Student: The target is a winged-helix domain-containing protein from Halobacteria: MTMTDLVILEFLDENDLELPPKPLYRNLNRHGHNIGYSTVRGRLPELAEKDLLTKDSDGYYQLTEQGRAYLAGDLNANELETPD

The starting nanobody, numbered sequentially like the target, is: EVQLVESGGGLVEAGGSLRLSCVASGLTSSTDVMAWFRQVPGQEREFVSHIRLVSDRAYYADSVKGRFTISRDNAKNAMYLQMNELKPDDTAVYYCAARDLGDYSPRDYKAYKFWGQGTQVTVSS

Predicted complex (target, then binder):
């Protein structure tokens, strides 16, 4: 987990959003989160691998129930490892 | 240097209210959560509430849910805990805490590197 990951998760959670990578990047920067596009695009698949986000067939990402539980403190970061 | 200073503790009758304040200075861009914990002598610090700093979303221990409200005033670098319907079991030293992102849950006191000195809350029956 990185601080960029938390910014992405909390931004999507706060606004109850689903967004593709480029609109997410643009809105993060509009709200003062100065994060590069390649960084945002690179972190989204990692967060989906951890089941904190889900990605639909159109490439939209949104927070999962596990993502909400993580932000609430009901899960540790080490509990997010993907099963083999 | 991160410094946290609590205030607002005191003696109150059961059913009463208190508002705790925590003024923070020196928080870094790595700080993701601030929290309130409480401690009774001889016991570990118990999670009370935490607030996420990007979203301002608040979370509570079950024992205080519906009675306590955590909030922030970013302009004043302050965090608050409004405590209503106080019970004798709420008697403790209350600590303001801040953490940098790590592997521990924000509900675990081991997640927190920075602590205030604490403020005593005593609820009489």
């Amino acid at each position: 987990m990185t601080m960029t990951d938390l910014v992405i998760l909390e931004f999507l959670d706060e606004n109850d959003l689903e967004l593709p990578p480029k609109p997410l990047y643009r809105n993060l920067n509009r709200h003062g989160h100065n994060i590069g596009y390649s960084t945002v695009r690179g972190r989204l698949p990692e967060l989906a691998e951890k089941d904190l986000l889900t990605k639909d067939s159109d490439g939209y990402y949104q927070l999962t129930e596990q993502g909400r539980a993580y932000l609430a403190g009901d899960l540790n970061a080490n509990e997010l490892e993907t099963p083999d | 240097e991160v410094q946290l200073v609590e205030s607002g503790g005191g003696l109150v009758e059961a059913g009463g209210s208190l508002r705790l304040s925590c003024v923070a200075s020196g928080l870094t861009s790595s700080t993701d959560v601030m929290a309130w914990f409480r401690q009774v002598p001889g016991q570990e610090r118990e999670f009370v509430s935490h607030i996420r700093l990007v979203s301002d979303r608040a979370y509570y221990a079950d024992s205080v849910k519906g009675r306590f409200t955590i909030s922030r005033d970013n302009a004043k670098n302050a965090m608050y805990l409004q405590m209503n319907e106080l019970k004798p079991d709420d008697t403790a030293v209350y600590y303001c805490a801040a953490r940098d992102l790590g592997d521990y849950s924000p509900r675990d006191y081991k997640a927190y590197k920075f602590w205030g000195q604490g403020t005593q809350v005593t609820v009489s029956s």

Tutor: Every structure and outcome here comes from a prediction model, with no experimental check.

Student: The first step is S30N/Y104D. The binder's S30 in CDR1 only grazes target M3, and its Y104 in CDR3 only grazes target N76. Does this weaken or strengthen the predicted grip?

Tutor: It strengthens it, and this variant becomes the running best. Both new residues remain peripheral, and binder S55 stops packing against target E14, so the contacts don't explain the gain.

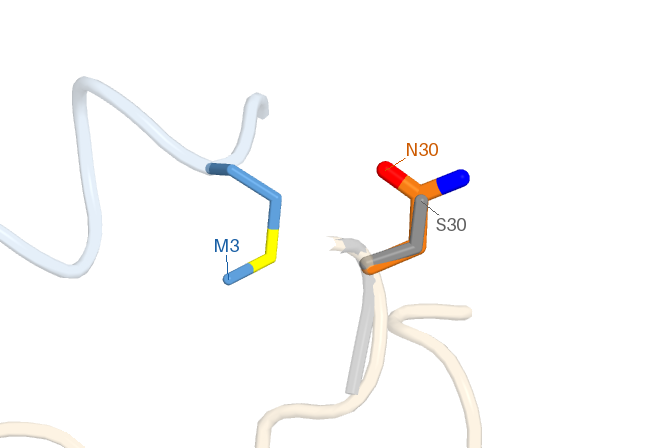
S30N is shown near target M3, with the old side chain gray, the new one orange and target residues blue. Here and below, any dashes link polar atoms that lie close in one sampled model; the discussion ignores those that don't recur across predictions.

Student: In CDR3, P106 and R107 both rest on target G73. R107 also hydrogen-bonds to the target's A72 backbone and forms a salt bridge with D74. How does P106A/R107N rank against the running best?

Tutor: Below it in predicted binding. A106 hardly reaches G73, while N107 bonds to the A72 and G73 backbones but loses the salt bridge. Losing proline's rigid ring may loosen the loop, though the two effects aren't separated.

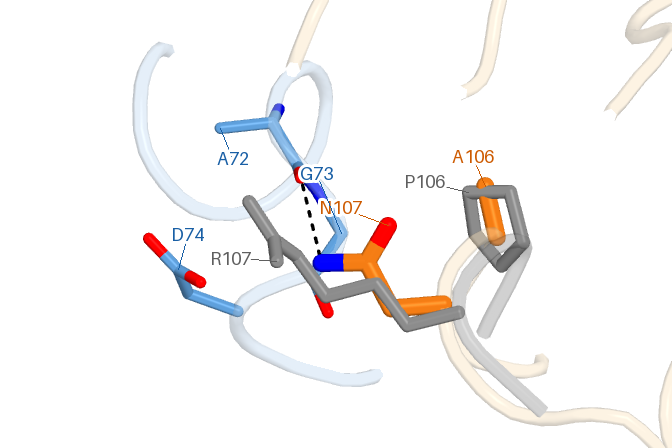
P106A/R107N is shown with target A72, G73 and D74.

Student: In CDR2, R52 lies against target E10 and L71, forming a salt bridge with E10, and Y59 covers target L71 and A72. Is binding predicted to be better with R52G/Y59I?

Tutor: No, far worse, and the model finds no reliable binding arrangement. Removing a charge pair and an aromatic ring together probably strips too much from the interface.

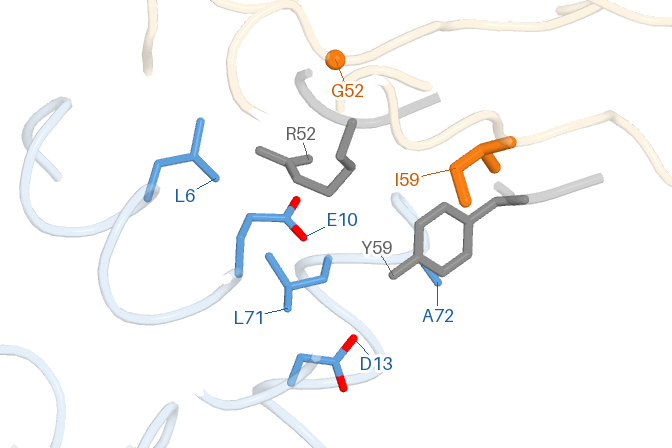
R52G/Y59I is shown with target L6, E10, D13, L71 and A72.

Student: CDR3's L101 nestles against target T2, M3 and L6, while P106 sits on target G73. Is L101V/P106A favourable or unfavourable?

Tutor: Unfavourable for predicted binding. V101 keeps those partners and adds M1, but A106 again has little contact with G73. Hydrogen bonds also rearrange, appearing at target Y70 and dropping away at E10 and D13. The smaller side chains may seat the binder differently.

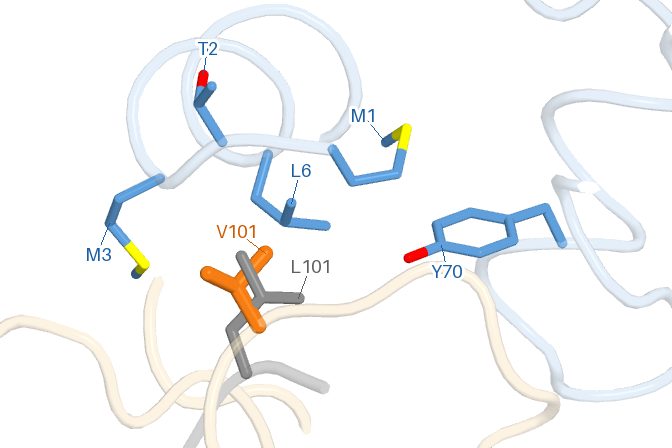
L101V is shown with target M1, T2, M3, L6 and Y70.

Student: CDR2's S55 hydrogen-bonds to target E10 through both backbone and side chain. CDR3's D103 lies against target A77, bonded backbone to backbone. Does S55H/D103L reduce the hold?

Tutor: Yes, the predicted hold falls sharply, leaving no trustworthy pose. Histidine may be too bulky for serine's place beside E10, or leucine may disturb CDR3. Either could be responsible.

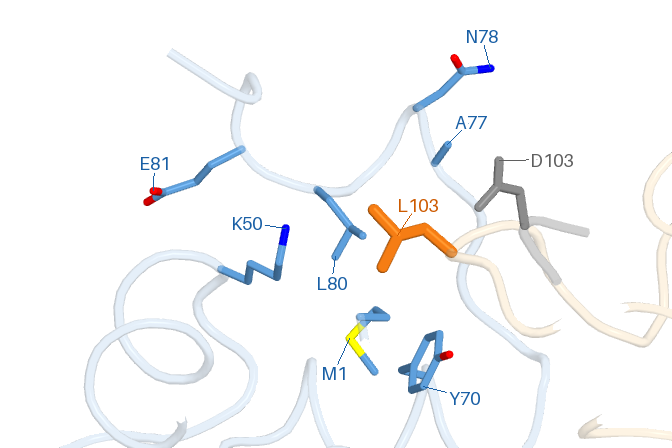
D103L is shown with nearby target residues including Y70, A77 and N78.

Student: The binder's N30 skims target M3. Its R57, in CDR2, forms a salt bridge with target D13 and bonds to the D13 and E14 backbones. Is N30I/R57I beneficial, detrimental or neutral?

Tutor: Neutral in the prediction, so the running best stays. I30 now packs against M3, and I57 leans on D13 without the polar bonds. Either those bonds are dispensable or the new packing offsets their loss.

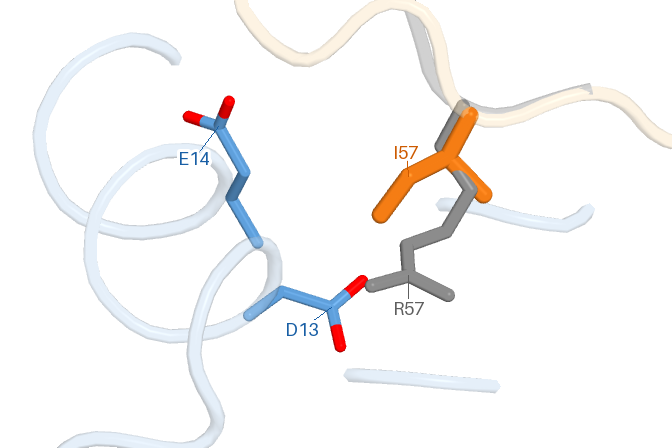
R57I is shown with target D13 and E14.

Student: Back to binder R52, paired with target E10, and binder Y59, over target L71 and A72. Does R52I/Y59L weaken or strengthen the grip?

Tutor: It greatly weakens the predicted grip, and no convincing complex emerges. Hydrophobic bulk apparently cannot replace this pair: isoleucine cannot balance a glutamate's charge, and leucine lacks tyrosine's flat face.

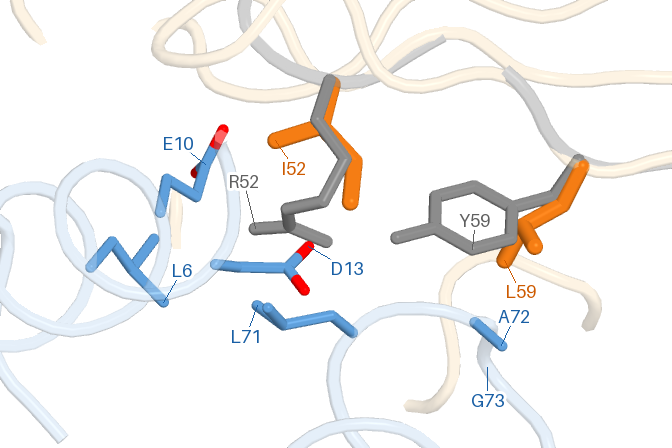
R52I/Y59L is laid onto the earlier design's pose, with target residues including E10, L71 and A72.

Student: Where does S55G/Y59K rank against the running best? It replaces the serine bonded to target E10 and the tyrosine on target L71 and A72.

Tutor: Far below it in predicted binding. G55 scarcely meets E10, and K59 forms a salt bridge with target D74 instead of covering L71 and A72. Binder H50 loses those two residues as well, while binder R57 now pairs with E10. The binder seems to shift, and the new salt bridges don't make up for the lost fit.

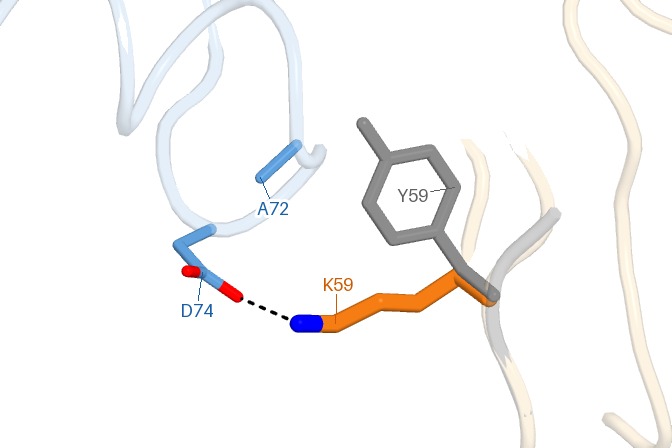
Y59K is shown with target A72 and D74, with the old binder laid onto the new pose.

Student: Does the binder do better with Y59M/S105Y? Y59 packs against target L71 and A72, and CDR3's S105 hydrogen-bonds to the backbone of target G73.

Tutor: No, predicted binding is much worse, with no dependable pose. Flexible methionine may be a poor substitute for the ring at 59, and tyrosine may be too large where serine approaches the target's backbone.

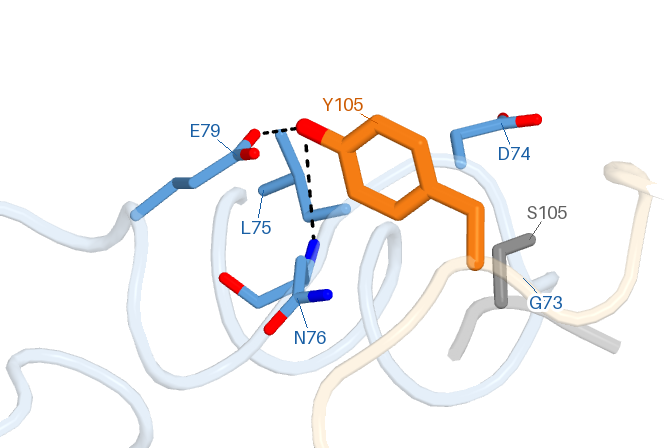
S105Y is shown with target G73, D74, L75, N76 and E79.

Student: Y59L/S105R changes the same binder residues, again giving up the ring on target L71 and A72 and the hydroxyl at target G73. Favourable or unfavourable?

Tutor: Strongly unfavourable in the model, which cannot place the binder with confidence. Arginine might seem suited to the nearby target D74, but it doesn't rescue this variant. Since Y59 changes too, the cost of a large residue at 105 remains uncertain.

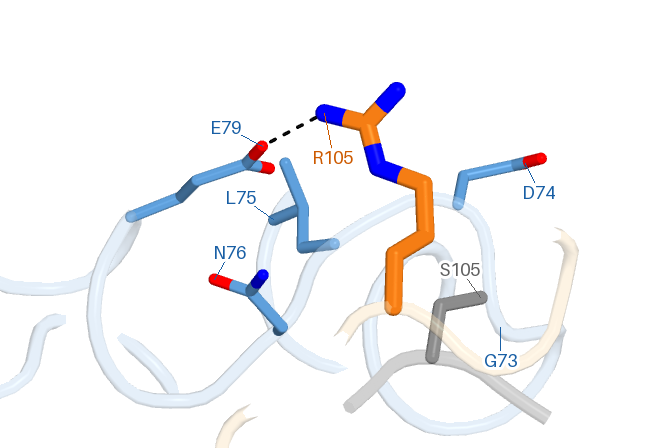
S105R is shown with target G73, D74, L75, N76 and E79.

Student: Binder N30 brushes target M3. CDR2's V54 packs against target V7 and E10, and its backbone bonds to E10. Does N30S/V54G reduce the hold?

Tutor: Yes, the predicted hold is reduced. S30 stays marginal, and G54 keeps the backbone bond but loses the packing. Uncovering the hydrophobic V7 is a plausible cause, although the step also undoes part of the earlier gain-producing pair.

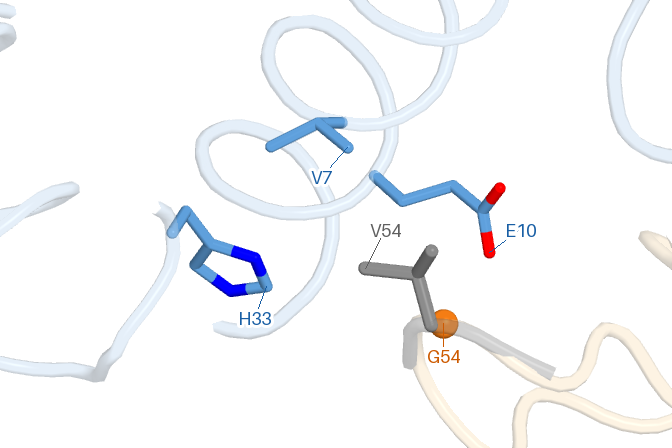
V54G is shown with target V7, E10 and H33.

Student: V54 lies on target V7 and E10, while R107 contacts target A72, G73 and D74. Which label fits V54I/R107N: beneficial, detrimental or neutral?

Tutor: Beneficial in the prediction, and both mutations join the running best. I54 adds packing against target L6, though the backbone bond to E10 goes. N107 trades the D74 salt bridge for an extra backbone bond at G73. Fuller coverage of the target helix may help, but neither mutation is tested alone. The result also suggests that P106A caused the earlier loss alongside R107N.

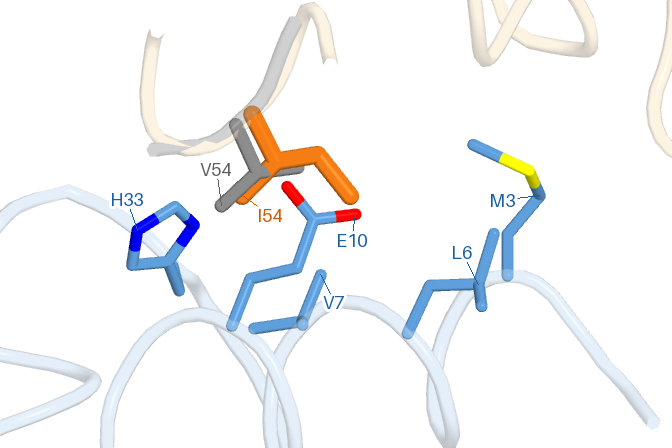
V54I is shown with target M3, L6, V7, E10 and H33.

Student: From this new running best, does L101Y/P106T weaken or strengthen the grip? L101 touches target T2, M3 and L6, and P106 touches target G73.

Tutor: It weakens the predicted grip considerably. Y101 keeps those contacts and reaches M1, but T106 only brushes L71, A72 and G73, and binder N107 loses its bond to A72. As with alanine, replacing proline probably unsettles this part of CDR3, and the larger ring at 101 may add strain.

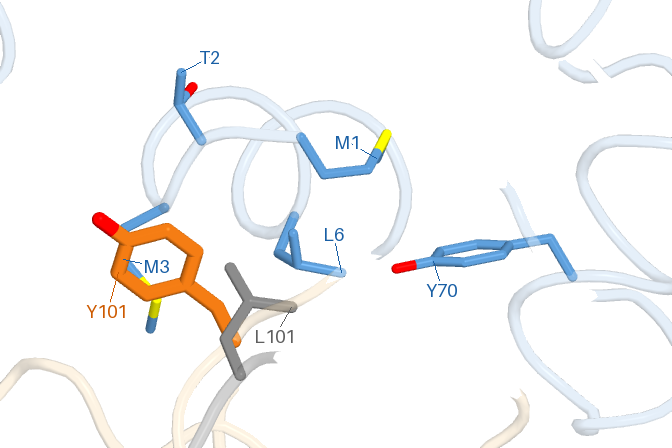
L101Y is shown with target M1, T2, M3, L6 and Y70.

Student: CDR1's S29 has only a glancing contact with target M3, and N107 bonds to the backbones of target A72 and G73. How does S29A/N107D rank?

Tutor: Below the running best in predicted binding. A29 remains at the fringe, while D107 loses both bonds and brings a negative charge close to target D74. Binder H50 also lets go of target L71 and A72. Repulsion and the loss of a hydrogen-bond donor are likely causes.

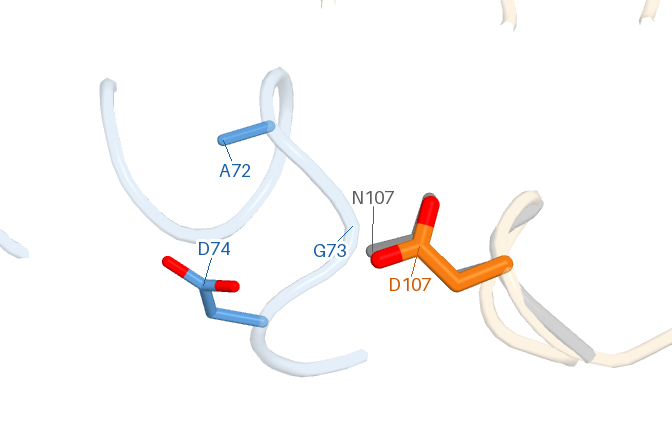
N107D is shown with target A72, G73 and D74.

Student: R57 holds target D13 and E14, and L101 sits against target T2, M3 and L6. Does R57K/L101V give better binding?

Tutor: No, it is predicted to be worse. K57 keeps the D13 salt bridge but not the backbone bonds, and V101 again picks up target M1. The earlier variant with I57 lost those bonds without an overall cost, so suspicion leans toward valine. Reaching more residues need not mean fitting better.

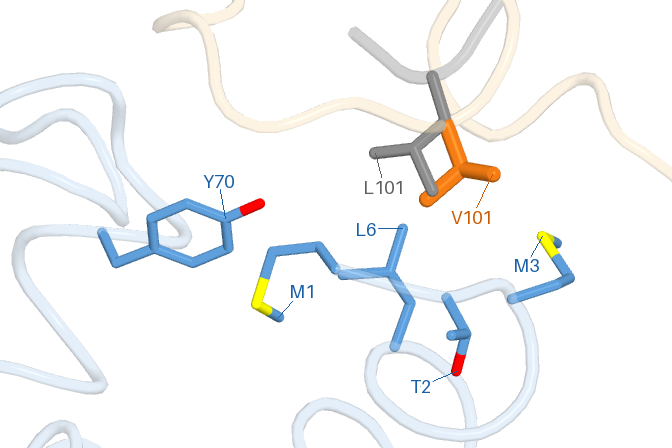
L101V is shown with target M1, T2, M3, L6 and Y70.

Student: CDR3's G102 just skirts target A77, and N107 bonds to target A72 and G73. Is G102Q/N107D favourable or unfavourable?

Tutor: Unfavourable for predicted binding. Q102 finds no lasting contact, and D107 rests on G73 without the hydrogen bonds, again near D74. Two losses with different partners point to the aspartate, although losing glycine's flexibility could contribute.

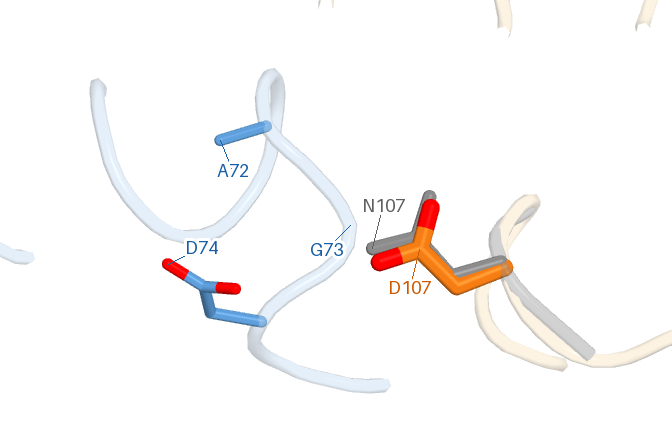
N107D is shown beside target A72, G73 and D74.

Student: Which design is best overall?

Tutor: The one carrying S30N/V54I/Y104D/R107N. It has a confidently modelled interface and is predicted to bind far better than the start: EVQLVESGGGLVEAGGSLRLSCVASGLTSNTDVMAWFRQVPGQEREFVSHIRLISDRAYYADSVKGRFTISRDNAKNAMYLQMNELKPDDTAVYYCAARDLGDDSPNDYKAYKFWGQGTQVTVSS

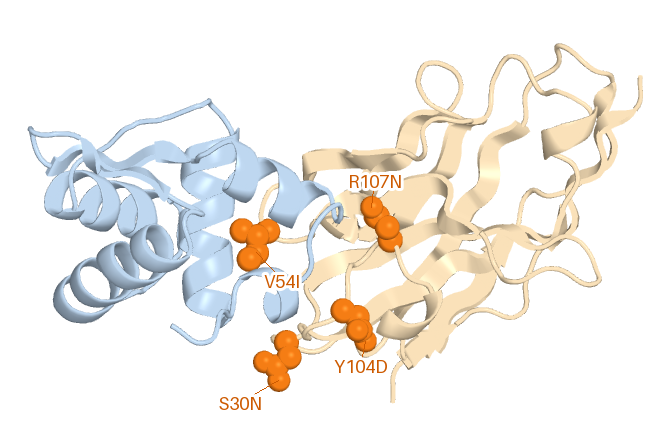
The whole final complex is shown with the target pale blue, the binder pale orange and the side chains that differ from the start as orange spheres.

Student: What does this target want from a binder?

Tutor: The predictions favor covering two patches, though the paired mutations make each position's share an inference. On the target's first helix, M3, L6 and V7 suit aliphatic side chains, with leucine at binder 101 and isoleucine at 54, and binder D32 also packs there. Target E10 is met by arginine at 52 and a small hydrogen-bonding serine at 55. Binder 57, facing target D13, looks more tolerant.

The second patch, target L71 through A77, offers much exposed backbone. Here the predictions favor tyrosine at binder 59, proline at 106, and hydrogen-bond donors such as H50, S105 and N107, with binder D103 pairing backbones with target A77.

They disfavor a negative charge at 107 near target D74, removing the side chain at 54, resizing 101, and replacing P106. The most consistent large losses come in variants that give up Y59, including those that also remove R52 or enlarge S105.